# Side-chain changes in an antibody Fv against an Actinomycetes carrier domain

The starting design is an antibody Fv that meets its target, a carrier domain-containing protein from Actinomycetes, through the three VH CDR loops.

Target: MSTEDARTELRQQLFAILSEVAGGVLDNQVIEGDTEFPDTGMSSIEYLALIEKIETKLDVFIDLEENEELTSVDKFCDYLLEQVPTS

Starting design: VH: QVHLVQSGAEVKEPGSSVTVSCKASGGSFKIHPFSWVRQAPGQGLEWMGGILSFFRETTSAQRFQGRVTFTADESTTTVYMDLSSLRSDDTAVYYCARGHDGESSRRLLIGATSLGSWGQGTLVTVSS VL: EIVMTQSPATLSLSSGERATLSCRASRSVDKYLAWYQQKPGQAPRLLIYDASKLGTGFSARFAGSGSGTEFTLTISSLQSEDSAIYYCQQYILGTPLTFGQGTKVEIK

The predicted pose of the binder on its target:
Amino acid sequence: MSTEDARTELRQQLFAILSEVAGGVLDNQVIEGDTEFPDTGMSSIEYLALIEKIETKLDVFIDLEENEELTSVDKFCDYLLEQVPTS
Amino acid sequence: QVHLVQSGAEVKEPGSSVTVSCKASGGSFKIHPFSWVRQAPGQGLEWMGGILSFFRETTSAQRFQGRVTFTADESTTTVYMDLSSLRSDDTAVYYCARGHDGESSRRLLIGATSLGSWGQGTLVTVSS
Amino acid sequence: EIVMTQSPATLSLSSGERATLSCRASRSVDKYLAWYQQKPGQAPRLLIYDASKLGTGFSARFAGSGSGTEFTLTISSLQSEDSAIYYCQQYILGTPLTFGQGTKVEIK
């Protein structure tokens, strides 16, 4: 699988997770891969729910203190492609 | 370990305003909530509210709503508390404190953390 | 708003004794309970978090326990440097942070 194919699959998975945790808040918006979450009306509680869901579905740990720039789907893709898979 | 340094003591007249700054260094800033807690002389601790600059969120305790404003400058890693319409019972030491992530970063929300790192405190005296 | 009530107001003990401080919440705060130590002229220090976990730089002589509405801080062998005021604080999601009124621990 190419890096671009893996990124596309991960990106689609992240959008599905995003819809699950924040669908009601984001229903009226077009969210692109580079859309900054702070600009969408997403709350801090929804963001932390997104983190938790990503961690459980992808079996990873995200240290938020180390990763202050995880502000969009594309930034999560960049980070997670470096982490996944190791087990 | 994050280190918090606050601005110096202030003496104010009733009806005026004060701004207390709190500069964070040596640790994460924008994803951590910062709280402001005050302590009147000889009294206990009172939470005033806080800020989470990552999502531009603020919360004020009901007692201070309309009088307190919290802001942040991410470029200088500094949070600010502005308290207006000062009165003599606002005389207190004002502390900033950064939220503590304990075992889980999933709780780094304003009003939902313990307070792991504290500034040295800023005495604000409002003349009677 | 959740009211935190500490007892006793003052605890005066001899060096080496076991100190027991109580904190009661007006409704359940689950495990989301912290204890702070504050010495005169100093900022509070985070002593216990999540009801039972020890803060950085504190001796294992300090132990926290409890959940829900009733919590205890124990100092197993009181030393002179433990003379301070101790505050409990709840941080359950959905309510403003609130502190207990404090328990002053003194060495006779």

Numbering is sequential along each chain. Antibody residues are marked VH, and unmarked residues belong to the target. CDR-H1 lies against Leu64 and the acidic Glu65 and Glu68. CDR-H2 covers a patch around Pro38, Ser44 and Tyr47, while CDR-H3 reaches Ile45, Leu48 and Glu55. All structures and binding outcomes here are computed predictions, with no affinity measurements behind them.

## VH F55R

VH Phe55, in CDR-H2, rests against Phe37, Pro38, Met42, Ser44 and Tyr47. Arginine here is predicted to weaken binding greatly. The mutant cannot be placed reliably, probably because this largely nonpolar patch accommodates a charge poorly.

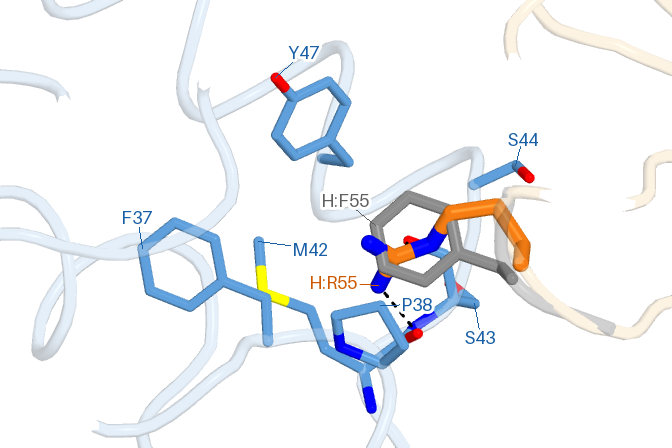
VH F55R beside Phe37, Pro38, Met42 and Tyr47, with the old side chain gray, the new one orange and target residues blue. These views use one predicted model apiece and draw its polar contacts as dashes; the discussion ignores those that don't recur across predictions.

## VH F29L and R106I

VH Phe29 in CDR-H1 only grazes Glu68, whereas VH Arg106 in CDR-H3 forms a salt bridge with Glu55 and a hydrogen bond to the Ile62 backbone. The pair is predicted to weaken binding, and the pose becomes uncertain. Isoleucine can make neither polar contact, but either change could be responsible.

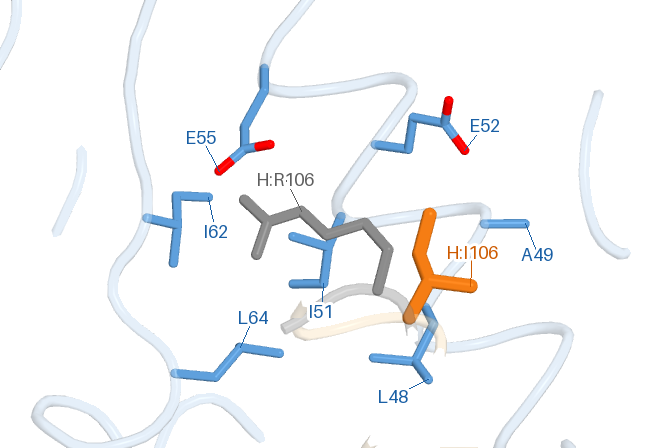
VH R106I, laid onto the earlier design's pose, near Glu52, Glu55 and Ile62.

## VH I31D

VH Ile31, in CDR-H1, contacts Leu64 and Glu68. Predicted binding weakens with aspartate. The new carboxylate lies close to Glu68, the pose shifts, and VH Ser28 and VH Lys30 lose their hydrogen bonds to that residue. Charge repulsion and lost nonpolar contact are the likely causes.

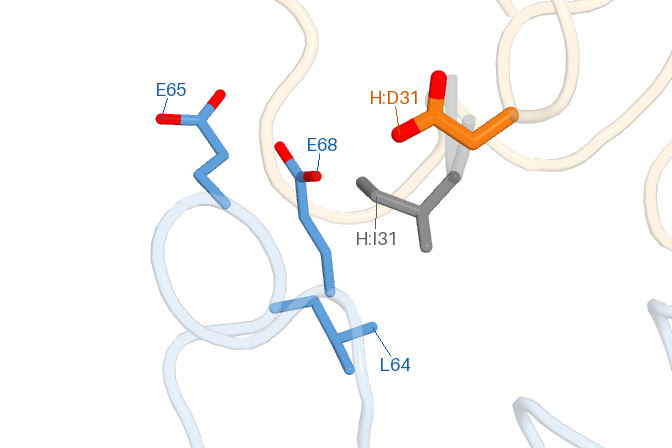
VH I31D with Leu64, Glu65 and Glu68.

## VH S28T and S105Y

VH Ser28 in CDR-H1 touches Glu65 and hydrogen-bonds to Glu68, while VH Ser105 in CDR-H3 brushes Leu48 and Leu64. The mutant is predicted to leave binding about unchanged. VH Thr28 hydrogen-bonds to Glu65 instead, and VH Tyr105 only skims Ile51 and Glu55, suggesting an exchange of comparable contacts.

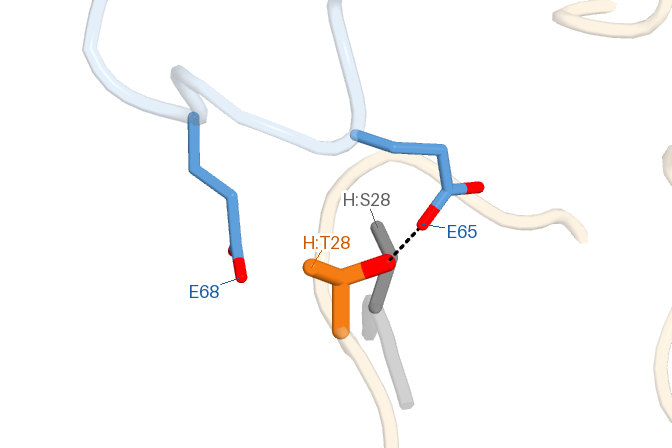
VH S28T with Glu65 and Glu68.

## VH S28R and F55L

These changes replace the serine beside Glu65 and Glu68 and the phenylalanine spanning the patch from Phe37 to Tyr47. Together they are predicted to strengthen binding, and the mutant becomes the running best.

VH Arg28 lies along both glutamates and hydrogen-bonds to the Glu65 backbone. VH Leu55 keeps Pro38, Ser44 and Tyr47 but gives up Phe37 and Met42. Elsewhere, VH Leu108 gains contact with Tyr47. Charge complementarity or an easier fit for leucine could explain the gain; this mutant does not separate them.

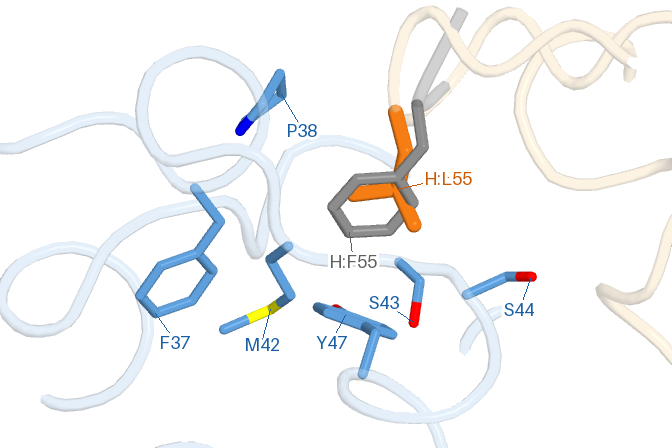
VH F55L with Phe37, Pro38, Met42, Ser44 and Tyr47.

## VH I31T and L55S

In the running best, VH Ile31 contacts Leu64, Glu65 and Glu68, and VH Leu55 contacts Pro38, Ser44 and Tyr47. A large weakening of binding is predicted, and no dependable pose emerges. Small polar side chains probably strip too much nonpolar surface from the two loops, though their separate effects are unknown.

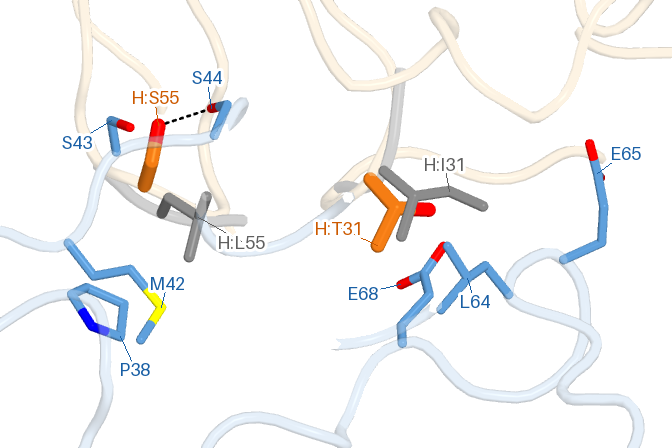
VH L55S and I31T with Pro38, Ser44, Leu64, Glu65 and Glu68.

## VH F54L

VH Phe54, in CDR-H2, sits against Tyr47, Glu68 and Thr71. Leucine is predicted to strengthen binding, so the running best now carries VH S28R, F54L and F55L.

VH Leu54 retains Tyr47 and Thr71 and releases Glu68. In CDR-H1, VH Arg28 gains a salt bridge with Glu65, and the VH Ile31 backbone gains a hydrogen bond to Glu68. The smaller side chain may leave Glu68 room to settle against that loop.

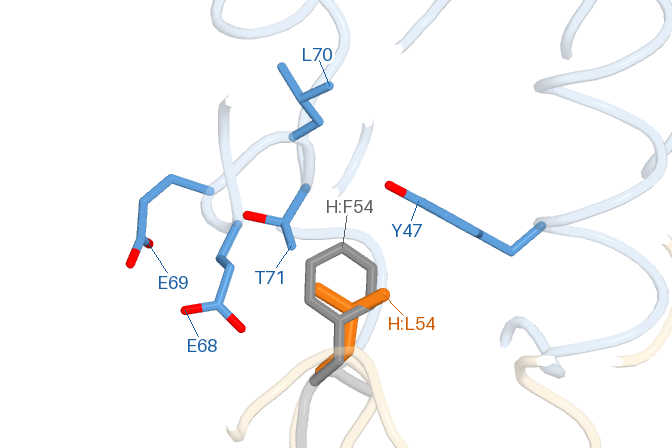
VH F54L with Tyr47, Glu68 and Thr71.

## VH L55F and S105Y

VH Leu55 now touches Pro38, Ser43, Ser44 and Tyr47, and VH Ser105 lies at the fringe of Leu48 and Glu52. Aromatic residues at both positions are predicted to weaken binding.

VH Phe55 recovers Phe37 and Met42, and VH Tyr105 meets Glu52. However, the newly gained VH Arg28 salt bridge and VH Ile31 hydrogen bond disappear, as does the contact between VH Leu54 and Thr71. Added bulk appears to improve local contact at the expense of the wider fit.

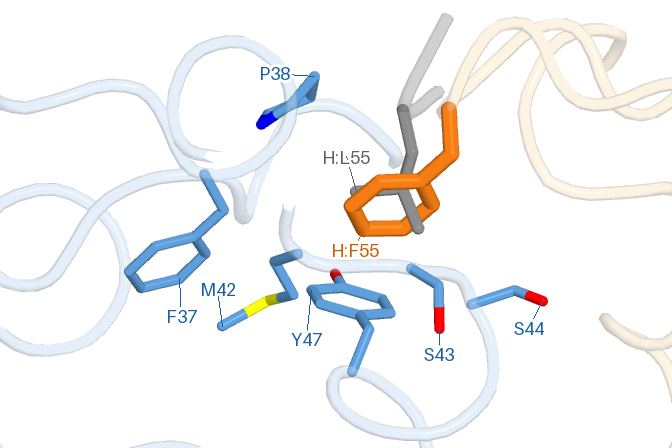
VH L55F with Phe37, Pro38, Met42 and Tyr47.

## VH R28T and L55F

VH Arg28 holds Glu65 by a salt bridge and a hydrogen bond to its backbone, while VH Leu55 lies between Pro38 and Tyr47. This mutant is predicted to bind more weakly than the running best.

Threonine keeps the hydrogen bond but cannot form the salt bridge. Phenylalanine again reaches Phe37 and Met42, and again VH Ile31 loses its bond to Glu68 and VH Leu54 leaves Thr71. The repeated pattern suggests that the ring is involved.

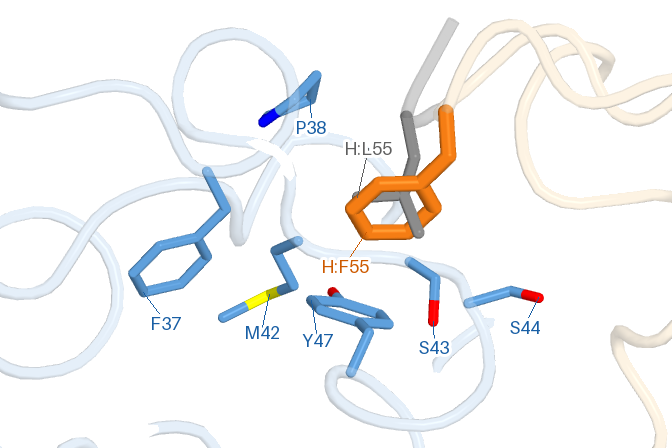
VH L55F near Phe37, Met42, Ser44 and Tyr47.

## VH L55F and R107Y

The leucine on the Pro38 patch changes together with VH Arg107, a CDR-H3 residue lying against Leu64. The combination is predicted to weaken binding. VH Tyr107 scarcely reaches Leu64, and although VH Phe55 spreads across its patch, CDR-H1 loses the Glu65 salt bridge and backbone bonds to Glu68. Both changes may contribute.

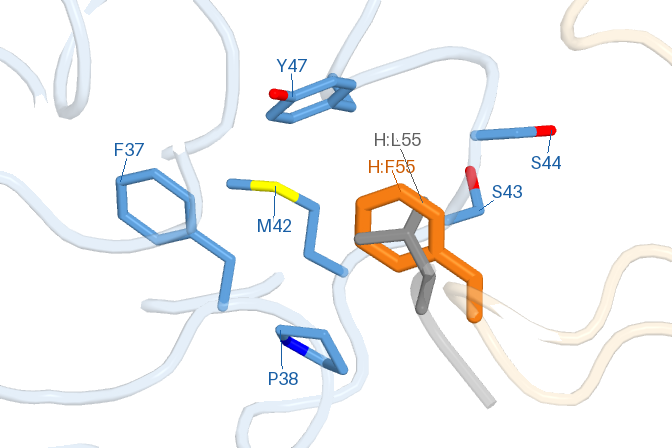
VH L55F with Phe37, Pro38, Met42, Ser43, Ser44 and Tyr47.

## VH I31R and S105R

VH Ile31 contacts Leu64, Glu65 and Glu68 and bonds to Glu68 through its backbone; VH Ser105 is marginal to Leu48 and Glu52. Introducing both arginines is predicted to weaken binding.

VH Arg31 hydrogen-bonds to the backbones of Leu64, Glu65 and Asn67, and VH Arg105 forms a salt bridge with Glu55. Meanwhile, the bonds from VH Phe29 and position 31 to Glu68, and from VH His32 to Glu65, are lost. The new polar contacts apparently do not compensate for disturbing CDR-H1.

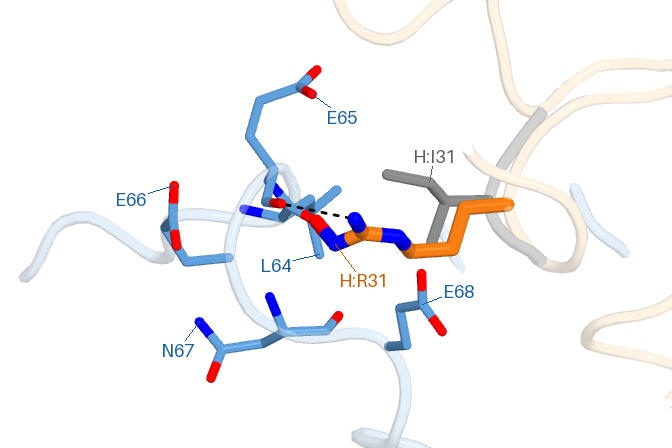
VH I31R with Leu64, Glu65, Asn67 and Glu68.

## VH R28T

Here the arginine that pairs with Glu65 and flanks Glu68 changes alone. Predicted binding stays about the same, and the running best keeps arginine.

VH Thr28 hydrogen-bonds to Glu65 and touches both glutamates. The salt bridge and the hydrogen bonds from VH Ile31 and VH His32 are lost, so these contacts alone cannot explain the other outcomes. The result also points to L55F as the costly change in the VH R28T and L55F pair.

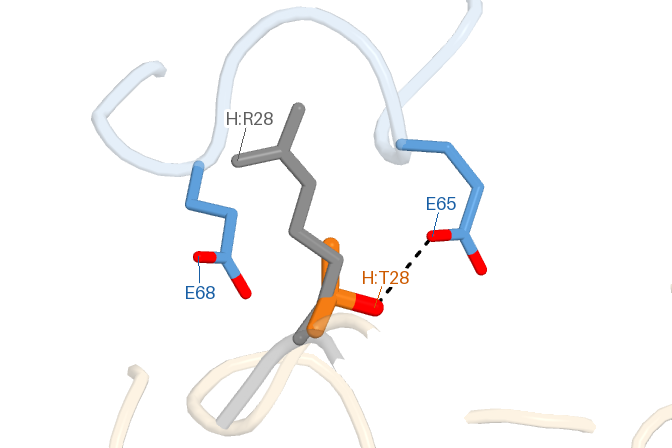
VH R28T with Glu65 and Glu68.

## VH L54Y

VH Leu54 lies against Tyr47 and Thr71. Tyrosine is predicted to weaken binding sharply. It keeps both contacts and adds hydrogen bonds to Tyr47 and the Leu70 backbone, but VH Phe29 and VH Lys30 lose their backbone bonds to Glu68. As leucine also outperforms phenylalanine here, an aromatic ring probably crowds the site where Glu68 meets CDR-H1.

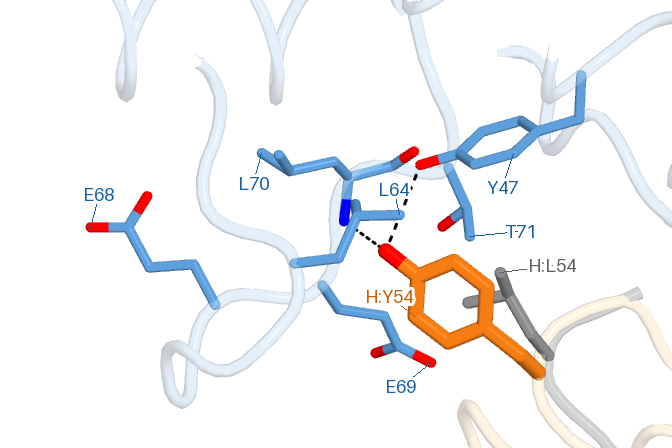
VH L54Y with Tyr47, Glu68, Leu70 and Thr71.

## VH I31T and E57D

VH Ile31 spans Leu64, Glu65 and Glu68. VH Glu57, in CDR-H2, touches Ser43 and hydrogen-bonds to the side chain and backbone of Ser44. The mutant is predicted to weaken binding greatly.

VH Asp57 preserves the Ser44 bonds, whereas VH Thr31 touches only Glu68, and the CDR-H1 backbone loses bonds to that residue. This implicates the threonine, although the shorter acidic side chain could also strain the pose.

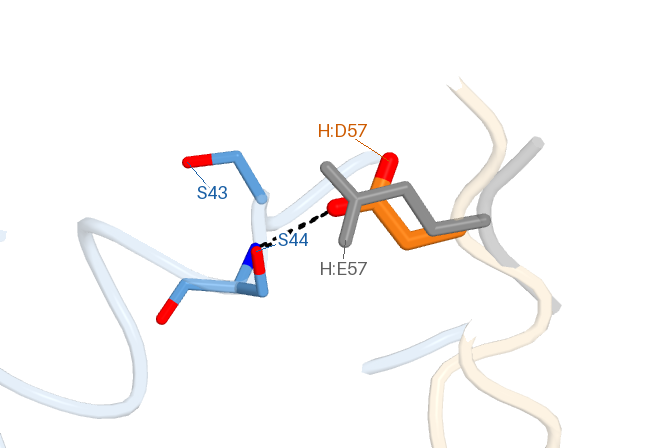
VH E57D with Ser43 and Ser44.

## VH F29G and R56Q

VH Phe29 bonds to Glu68 through its backbone, and VH Arg56 in CDR-H2 touches Pro38 and forms a salt bridge with Asp39. Weaker binding is predicted for this pair. VH Gly29 only grazes Glu68, and VH Gln56 makes no lasting target contact. A looser CDR-H1, the lost charge pair or both may be responsible.

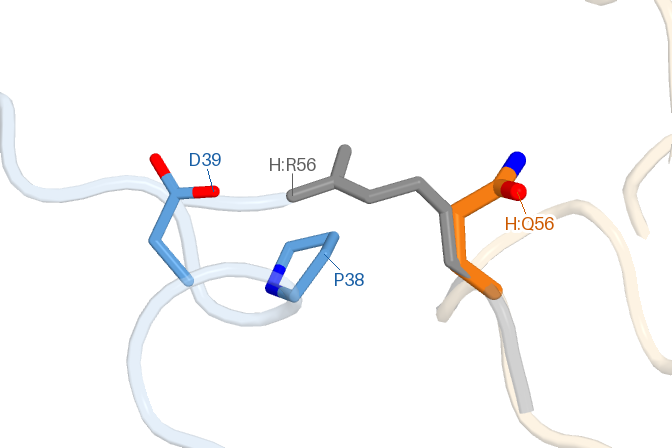
VH R56Q with Pro38 and Asp39.

## VH S105Y

VH Ser105 makes only glancing contact with Leu48 and Glu52. Tyrosine alone has little predicted effect on binding, and serine is retained. The ring merely brushes Leu48, consistent with a peripheral position. This points to L55F as the source of the loss in the VH L55F and S105Y pair.

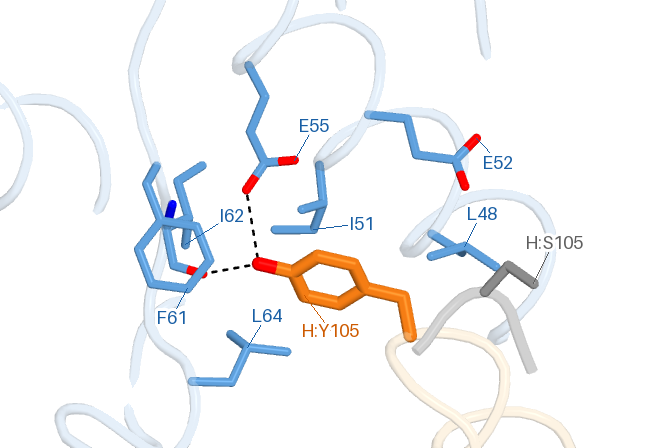
VH S105Y near Leu48, Ile51, Glu52 and Glu55.

## The final design and what the target favors

The best design overall carries VH S28R, F54L and F55L. It has a confidently modelled interface and is predicted to bind far more strongly than the starting design.

Final design: VH: QVHLVQSGAEVKEPGSSVTVSCKASGGRFKIHPFSWVRQAPGQGLEWMGGILSLLRETTSAQRFQGRVTFTADESTTTVYMDLSSLRSDDTAVYYCARGHDGESSRRLLIGATSLGSWGQGTLVTVSS VL: EIVMTQSPATLSLSSGERATLSCRASRSVDKYLAWYQQKPGQAPRLLIYDASKLGTGFSARFAGSGSGTEFTLTISSLQSEDSAIYYCQQYILGTPLTFGQGTKVEIK

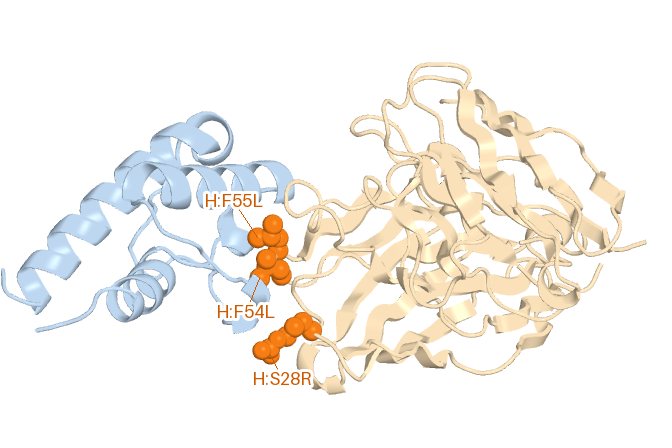
The final complex, with the target pale blue, the binder pale orange and side chains that differ from the start as orange spheres.

The predictions favor medium-sized aliphatic side chains at the core of the interface: VH Leu54 against Tyr47 and Thr71, VH Leu55 between Pro38 and Tyr47, and VH Ile31 beside Leu64. VH Leu108 and VH Leu109, which are not varied, extend this surface over Ile45 and Leu48.

Around that core, the favored arrangement has the CDR-H1 backbone holding Glu68, VH Arg56 paired with Asp39 and VH Glu57 bonded to Ser44, though none of these is tested in isolation. VH position 28 accepts arginine or threonine, and VH position 105 accepts serine or tyrosine.

The predictions disfavor aromatic rings at VH positions 54 and 55, arginine at 55 and aspartate at 31. Small polar residues at VH 31 or 55, and arginine at 31, also fare poorly, though only in combination with other changes. Extra contacts from a larger side chain tend not to help when they come at the cost of the fit between CDR-H1 and the target's acidic loop.